# An antibody against a PadR family regulator

An arginine in a loop, just ahead of a helix, is the most distinctive residue of this site: both antibody chains reach for it. The target is a DNA-binding PadR family transcriptional regulator from Actinomycetes, and the binder is an antibody Fv.

Target sequence: MAPRNMTQAAFFVLTALADQPRHGYGILREVEELSEGAVQMRVGTLYGVLDRLTSDELIVLDREEVQQGRLRRYYRLTDEGTAALDAEAERLAAGASAAKKRIAEGRRSPGSAPGTTGTPATGHGLAGGLA

Starting design: VH: QVQLVQSGAEVKKPGASVKVSCKASGYTFTKHFMHWVRQAPGQGLEWIGYITPRNGDTYYNQKFKNRVTMTRDTSTSTAYMELSRLRSEDTAVYYCARENAPDSPDDYNAFIWGQGTTLTVSS VL: DIQMTQSPSSLSASVGDRVTITCKASQSLSSGDPDFLNWYQQKPGKAPKLLIYAADNLHSGVPSRFSGSGSGTDFTLTISPVQAEDFATYYCQQDKGDHLTFGAGTKLELK

Structure prediction before any mutation:
């Protein structure tokens, strides 16, 4: 079941795991790159997000490695996690298309100043979870 | 080498505001979170909040949420903390502290501290 | 908020002793590995200095007589043997999530 209100951080964490399993440091670095710096998380914050995504069954432990007496955990998407990510990506894409269409329509209208007729817009707004 | 140099001691009356600065050098300012922590005389350490220098986003301890403002100037690599409506119990040493970004899996969450700024609030 | 209970509030020791300081979190600080618990030393008039990060990792330059242990909610700092320069106040600190919490501190005094 897709999360009802996927946060921006959760979206980029799931995206970071979409192509391969990663451990926490790898996820953190990938999220920063994927978001072009918009999502920059403390390590403790990332692990809080990972705990929530695990509890929601969207990610799972992929494997463990012991290195220098330390246990490293790699996470991967579950089938449900992949489906949730795909659904959220579609909602964001649809919202982005709607926004661009409305901006383009505003530019084409003669006398497009705000405050002409008050006809309510009938289009759908942006999906939740948009940053 | 990494340095955090804070502004000098302040004496204020109740009801006033103070703005403390923290000038960073020796690293890429926008790659590291900046925290503010205070310590009243004879008391323990109390976390106030942090700022993300790249975009200016802030996270405050709820105790201070309505009185604290953290800002930064990336062109001078300087973080600021302003505390308003001062009370005598705000008398403390105020520290900025840079959180280390992990360069490897073995380097979590260590702070590098400024020298502290003493604030005295007295009538 | 995660509450941190640190004990004892103070203790007396002689040079050469083994001392232990404990810290208990109201919620688990673990995400498997790491545990989000740090230990700091503070001397009067000075900023805190990091000793141990992620529960049991000795920070660079810290003497091996300091060690950390524990996981989940229960953590211990051990100093063995205590040296003259170790008389100071020690704080645990959790950094899981966006909100940080310090223990109340433990003052280690010369007996």
């Amino acid at each position: 079941m897709a999360p009802r209100n996927m946060t921006q951080a959760a979206f980029f964490v799931l995206t970071a795991l979409a192509d391969q399993p990663r451990h926490g440091y790898g996820i953190l670095r990938e999220v920063e790159e994927l978001s072009e710096g918009a999502v920059q998380m403390r390590v403790g914050t990332l692990y809080g997000v990972l705990d929530r995504l695990t509890s929601d069954e969207l990610i799972v432990l992929d494997r463990e490695e012991v290195q220098q007496g330390r246990l490293r955990r790699y996470y991967r998407l579950t089938d449900e996690g992949t489906a949730a990510l795909d659904a959220e990506a579609e909602r964001l894409a649809a919202g982005a298309s709607a926004a661009k269409k409305r901006i383009a329509e505003g530019r084409r209208s003669p006398g497009s100043a705000p405050g002409t007729t008050g006809t309510p817009a009938t289009g759908h707004g942006l999906a939740g979870g948009l940053a | 080498q990494v340095q955090l140099v804070q502004s000098g001691a302040e004496v204020k009356k109740p009801g006033a505001s103070v703005k403390v600065s923290c000038k960073a050098s020796g690293y890429t300012f926008t790659k590291h979170f900046m925290h503010w922590v205070r310590q009243a005389p004879g008391q323990g350490l109390e976390w106030i909040g942090y700022i993300t220098p790249r975009n200016g986003d802030t996270y405050y301890n709820q105790k201070f949420k309505n009185r604290v403002t953290m800002t930064r100037d990336t062109s001078t690599s300087t973080a600021y903390m302003e505390l308003s409506r001062l009370r005598s119990e705000d008398t403390a040493v105020y520290y900025c502290a840079r959180e280390n970004a992990p360069d490897s899996p073995d380097d979590y969450n260590a702070f590098i501290w400024g020298q502290g700024t003493t604030l005295t609030v007295s009538s | 908020d995660i509450q941190m209970t640190q004990s004892p509030s103070s203790l007396s020791a002689s040079v050469g002793d083994r001392v232990t300081i404990t810290c208990k979190a109201s919620q688990s600080l673990s995400s498997g590995d790491p545990d989000f618990l740090n230990w700091y030393q503070q001397k009067p008039g000075k900023a805190p200095k990091l000793l141990i990060y992620a529960a049991d990792n000795l920070h660079s330059g810290v003497p091996s007589r300091f060690s950390g242990s524990g996981s989940g909610t229960d953590f211990t700092l051990t100093i063995s043997p205590v040296q003259a320069e170790d008389f100071a106040t020690y704080y645990c600190q959790q950094d899981k999530g966006d909100h940080l919490t310090f223990g109340a501190g433990t003052k280690l005094e010369l007996k």

All structures and binding changes here come from computation, not from laboratory measurement. Binder residues carry H: or L: for the heavy or light chain, and target residues have no prefix. Numbering is sequential along each chain, not by an antibody scheme.

At the start, that arginine, Arg42, lies against H:Phe33 and H:Tyr50 and forms a salt bridge with H:Glu99. CDR-L1 covers the helix bearing Tyr47 and Asp51, while CDR-H3 reaches Tyr25 and Arg72.

## CDR-L1 and the contacts around the Arg42 loop

When introduced into the starting binder, H:H32K and L:S31I improve predicted binding, and both are carried forward. H:Lys32 only grazes Gln40, as the histidine does. L:Ile31 gives up the serine's hydrogen bond to Asp51 but still rests on Tyr47. Elsewhere, H:Thr52 leaves Gln40 and H:Arg54 loses its salt bridge to Glu32. A larger hydrophobic surface against the tyrosine may outweigh these losses, though neither substitution is tested alone.

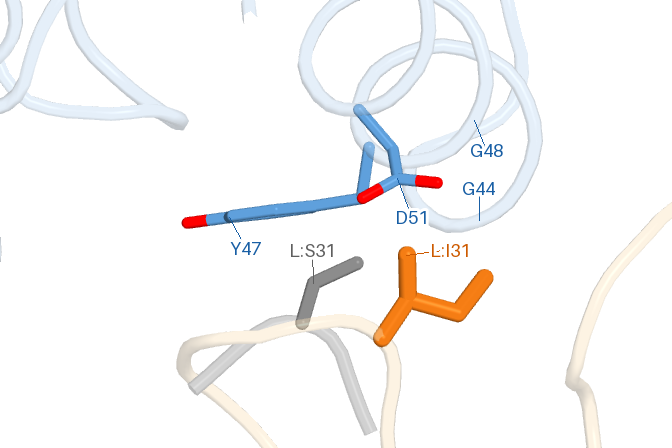
L:S31I with Gly44, Tyr47, Gly48 and Asp51, showing the old side chain in gray, the new one in orange and target residues in blue. These views use one predicted model apiece and draw its polar contacts as dashes; some don't hold up in repeat predictions, and the text doesn't count them.

The binder is next changed by H:R54K and L:D33L, and what follows is weaker modelled binding than in the best design so far. H:Lys54 lies against Gly37 and Gln40 without the arginine's hydrogen bonds to the backbone of Glu36 and Gly37. L:Leu33 keeps the aspartate's contact with Arg73 and adds Tyr47. Packing also increases elsewhere, so extra contact evidently need not help. Neither substitution is kept.

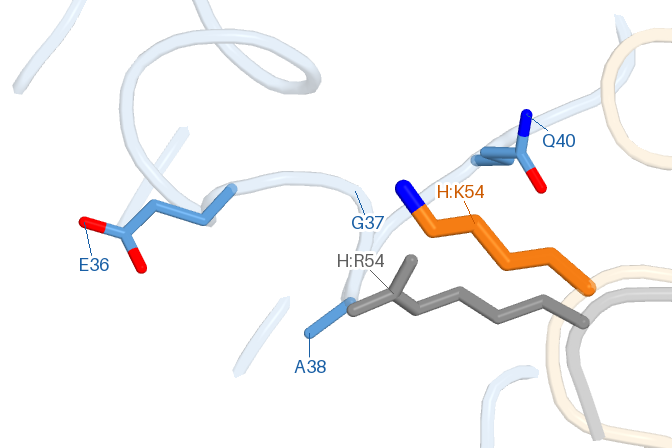
H:R54K beside Glu36, Gly37, Ala38 and Gln40.

The design with H:T30V, H:K32Q and L:D98G has a lower predicted affinity than the best design so far. H:Val30 retains the hydrogen bond to Gln40, which uses the binder's backbone, and H:Gln32 stays as peripheral as the lysine. L:Gly98 loses the aspartate's hydrogen bond to Thr45 and merely brushes Arg42. L:Asp95 gains a salt bridge to Arg42, while H:Asp103 loses a backbone hydrogen bond to Arg29. The missing aspartate is a plausible cause, but this design cannot isolate it.

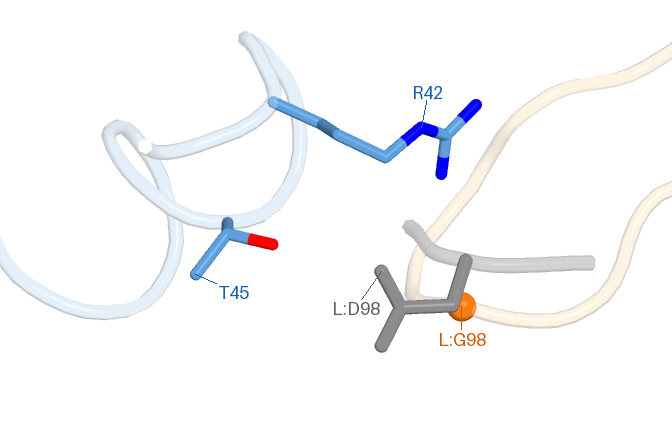
L:D98G with Arg42 and Thr45.

H:R54K with H:P105D, compared with the best design so far, produces roughly equivalent computed binding, and the pair is not adopted. The lysine again forfeits the hydrogen bonds to Glu36 and Gly37. H:Asp105 trades the proline's packing against Arg72 for a backbone hydrogen bond to it, and the bond from H:Asp103 to Arg29 disappears. Since the lysine is tolerated here, L:D33L becomes the likelier cause of the earlier decline.

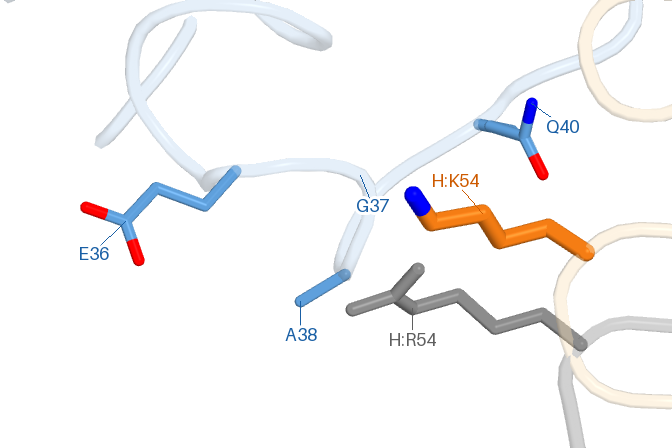
H:R54K and the target's Glu36, Gly37, Ala38 and Gln40.

For predicted binding, H:P105D combined with L:I31D is harmful. H:Asp105 now finds no lasting partner. L:Asp31 still touches Tyr47 and makes a backbone hydrogen bond to Arg73, but its loop rearranges: L:Pro34 moves from Tyr47 to Arg70, and L:Asp33 leaves Arg73 to hydrogen bond with Tyr47. A carboxylate probably suits this position poorly, between an aromatic ring and the acidic Asp51.

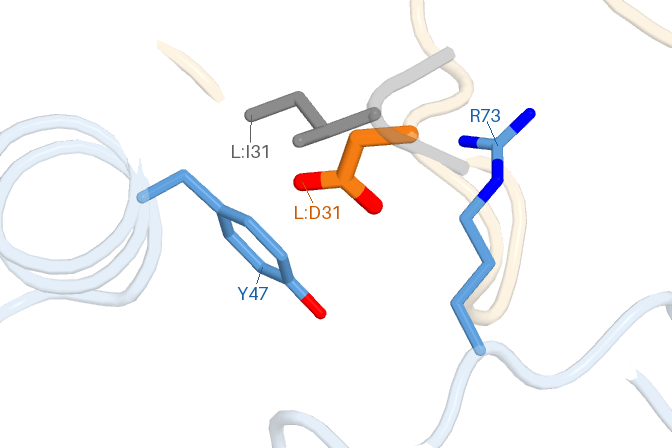
L:I31D with Tyr47 and Arg73, the old binder overlaid on the new pose.

If L:D98T alone is introduced, binding is expected to weaken relative to the best design so far. The threonine loses the hydrogen bond to Thr45 and only skims Arg42, and L:Asp33 comes away from Arg73. Neither glycine nor threonine reproduces the aspartate's contact, which suggests that its carboxylate matters beside this hydroxyl and arginine. L:Asp98 stays.

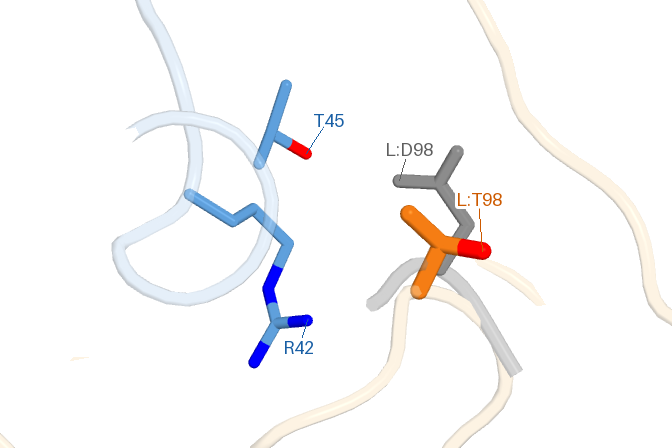
L:D98T beside Arg42 and Thr45.

## The Tyr47 helix and CDR-H3

Introduced into the best design so far, L:G32L improves modelled binding and is carried forward. Where the glycine hardly reaches Arg73, the leucine settles against Tyr47, Leu50, Asp51 and Tyr75. Its neighbours gain too: L:Ile31 meets Asp51, L:Asp33 forms a salt bridge with Arg73, and the framework residue L:Tyr53 hydrogen bonds to Arg70, although H:Asp103 lets go of Arg29. The likely explanation is that leucine covers a largely hydrophobic patch that glycine leaves open.

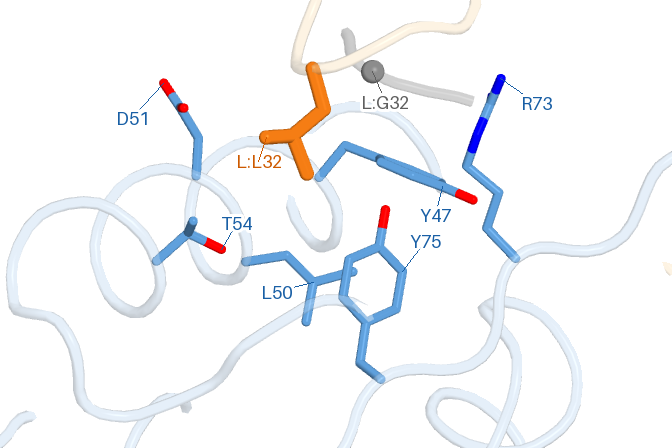
L:G32L among Tyr47, Leu50, Asp51, Thr54, Arg73 and Tyr75.

The binder is then changed by H:P105D alone, with essentially no net effect on predicted binding, so the proline stays. By now it makes only glancing contact with Gln68 and Arg72, and the aspartate holds on to nothing. There seems to be little to lose here.

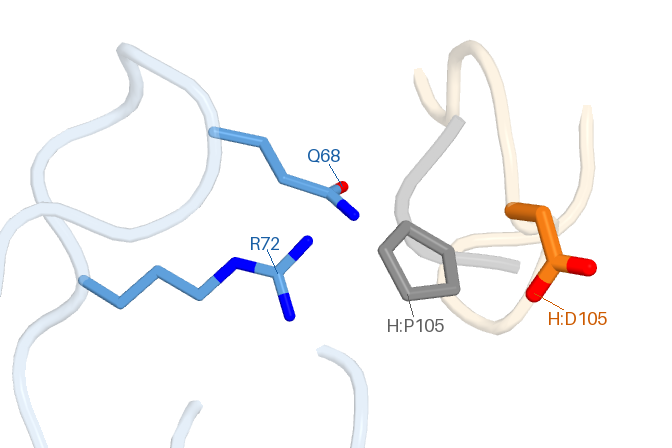
H:P105D near Gln68 and Arg72.

With H:A101N and H:P105D together, computed affinity is about the same as that of the best design so far. H:Asn101 reaches Tyr25, whereas the alanine has no consistent contact, and H:Asp105 again sits free of the target. The added contact brings no evident benefit, and the pair is set aside.

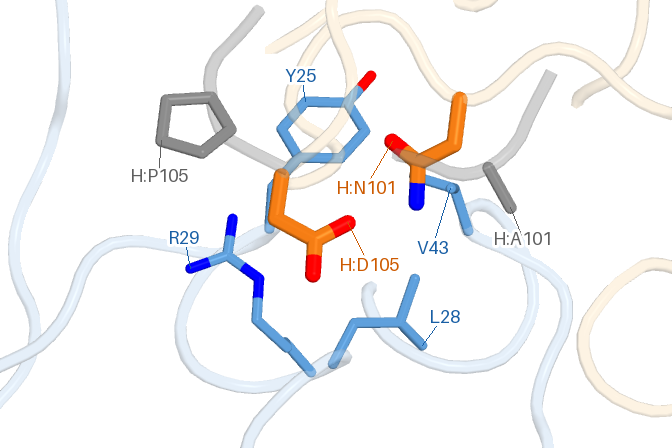
H:P105D and H:A101N with Tyr25, Leu28, Arg29 and Val43, the old binder overlaid on the new pose.

## Around Arg42, Arg70 and Arg73

H:P105D, L:D33G and L:L100D, compared with the best design so far, produce tighter predicted binding, and all three are kept. H:Asp105 only brushes Arg70 and Arg72, and L:Gly33 gives up the packing and salt bridge with Arg73. L:Asp100 forms a salt bridge with Arg42, which the leucine scarcely reaches, while L:Asp98 loses the one it has by this stage. A better placed carboxylate for Arg42 is an attractive explanation, but glycine could also relax CDR-L1, and the contributions cannot be separated.

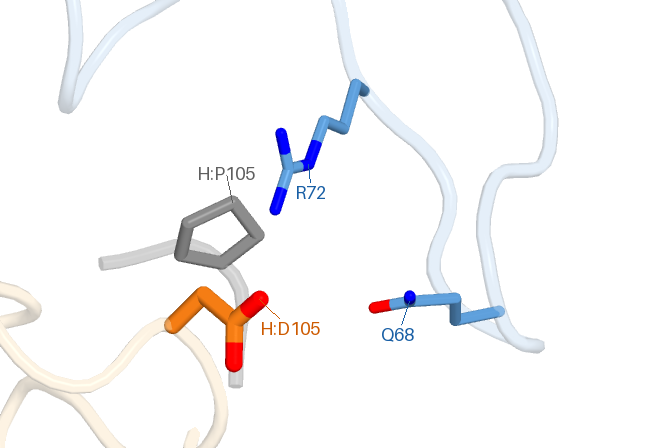
H:P105D with the target's Gln68 and Arg72.

For modelled binding, H:Y108D is inconsequential, and the tyrosine is retained. It has only a marginal contact with Val43, and the aspartate has no stable one. H:Pro102 gains packing against Val43, and the salt bridge to Arg70 passes from H:Asp106 to H:Asp107, so the loop appears to exchange one arrangement for a comparable one.

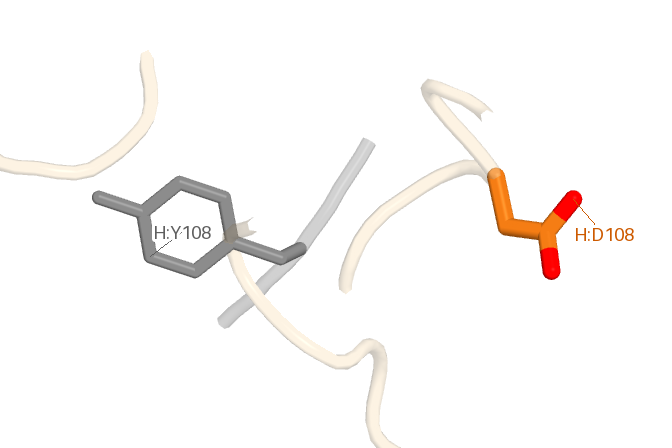
H:Y108D, with the old binder overlaid on the new pose and no target residue near enough to draw.

## The heavy-chain loops and the Leu50 patch

If H:F33R and L:L32V are introduced, binding is expected to fall far below that of the best design so far. H:Phe33 lies across Gln40, Met41 and Arg42. The arginine hydrogen bonds to the backbone of the first two but packs only against Arg42, bringing like charges together. The hydrogen bonds from H:Thr30 to Gln40 and from H:Arg54 to Glu36 also vanish. Meanwhile the shorter L:Val32 keeps Tyr47 and Asp51 but no longer reaches Leu50 or Tyr75. Either substitution, or both, could account for the large drop.

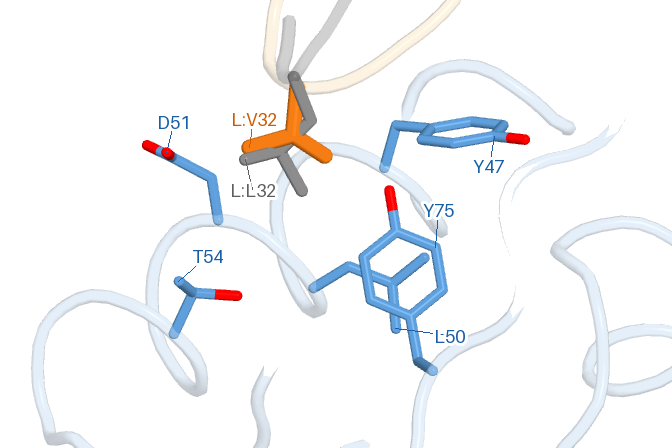
L:L32V among Tyr47, Leu50, Asp51, Thr54 and Tyr75.

When introduced into the best design so far, H:R54K and H:D106E have no appreciable effect on predicted binding and are not kept. The lysine preserves packing against Gly37 and Gln40 but loses the hydrogen bond to the Glu36 backbone. H:Glu106 gives up the aspartate's packing and salt bridge with Arg70, just grazing that residue, Tyr25 and Arg72. The contacts do not explain why these losses cost so little.

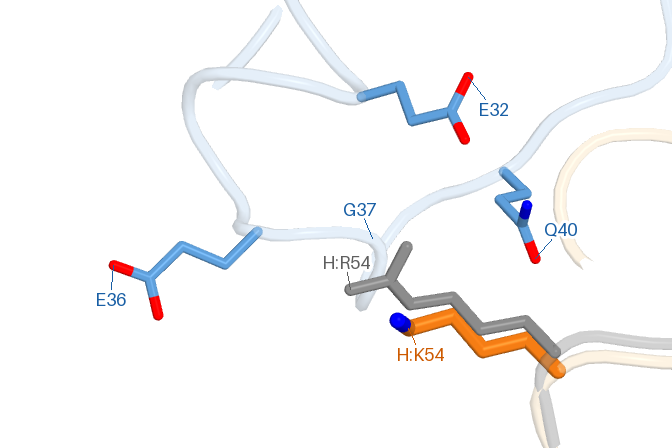
H:R54K with Glu32, Glu36, Gly37 and Gln40.

The binder is changed by H:D103N, and computed binding stays about level, leaving the aspartate in place. A faint contact with Arg29 gives way to a faint one with Tyr25, so the charge here probably contributes little.

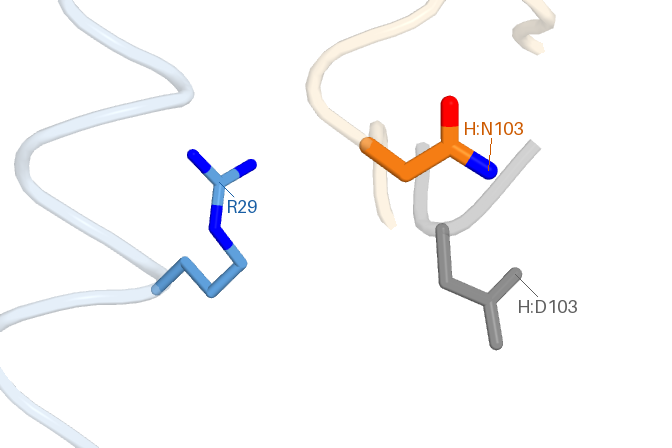
H:D103N near Arg29.

## The interface as a whole

The best design overall carries H:H32K, H:P105D, L:S31I, L:G32L, L:D33G and L:L100D. It is predicted to bind far better than the start, and its interface is modelled with confidence.

Final design: VH: QVQLVQSGAEVKKPGASVKVSCKASGYTFTKKFMHWVRQAPGQGLEWIGYITPRNGDTYYNQKFKNRVTMTRDTSTSTAYMELSRLRSEDTAVYYCARENAPDSDDDYNAFIWGQGTTLTVSS VL: DIQMTQSPSSLSASVGDRVTITCKASQSLSILGPDFLNWYQQKPGKAPKLLIYAADNLHSGVPSRFSGSGSGTDFTLTISPVQAEDFATYYCQQDKGDHDTFGAGTKLELK

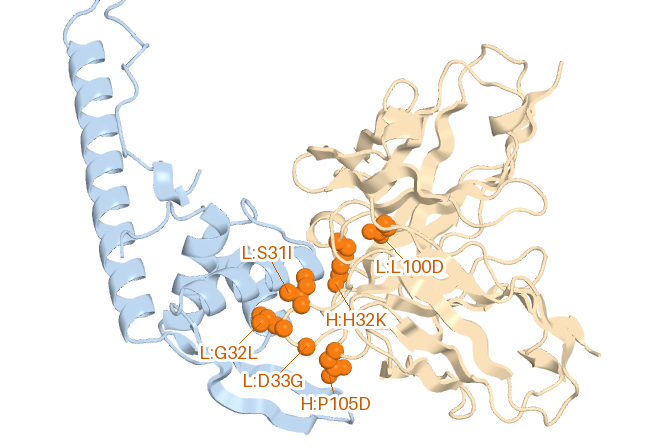
The final complex, with the target in pale blue, the binder in pale orange and side chains that differ from the start as orange spheres.

The predictions favor hydrophobic cover for the Tyr47 helix. The clearest evidence is for L:Leu32, long enough to reach Leu50 and Tyr75, with L:Ile31, L:Pro34 and L:Phe36 also gathered around Tyr47. At Arg42 they favor aromatic packing from H:Phe33 and H:Tyr50, together with carboxylates from H:Glu99 and L:Asp100. Backbone hydrogen bonds from H:Thr30 and L:Gly97 hold the same target loop, while H:Pro102 meets Tyr25, and H:Asp106 and L:Tyr53 engage Arg70. The substitutions tried in CDR-H3 appear to matter little.

The predictions argue against replacing L:Asp98 with threonine. Less certainly, because each comes with other substitutions, they disfavor glycine there, an acid at L:31, leucine at L:33 and, most strongly, arginine at H:33 combined with a shorter side chain at L:32.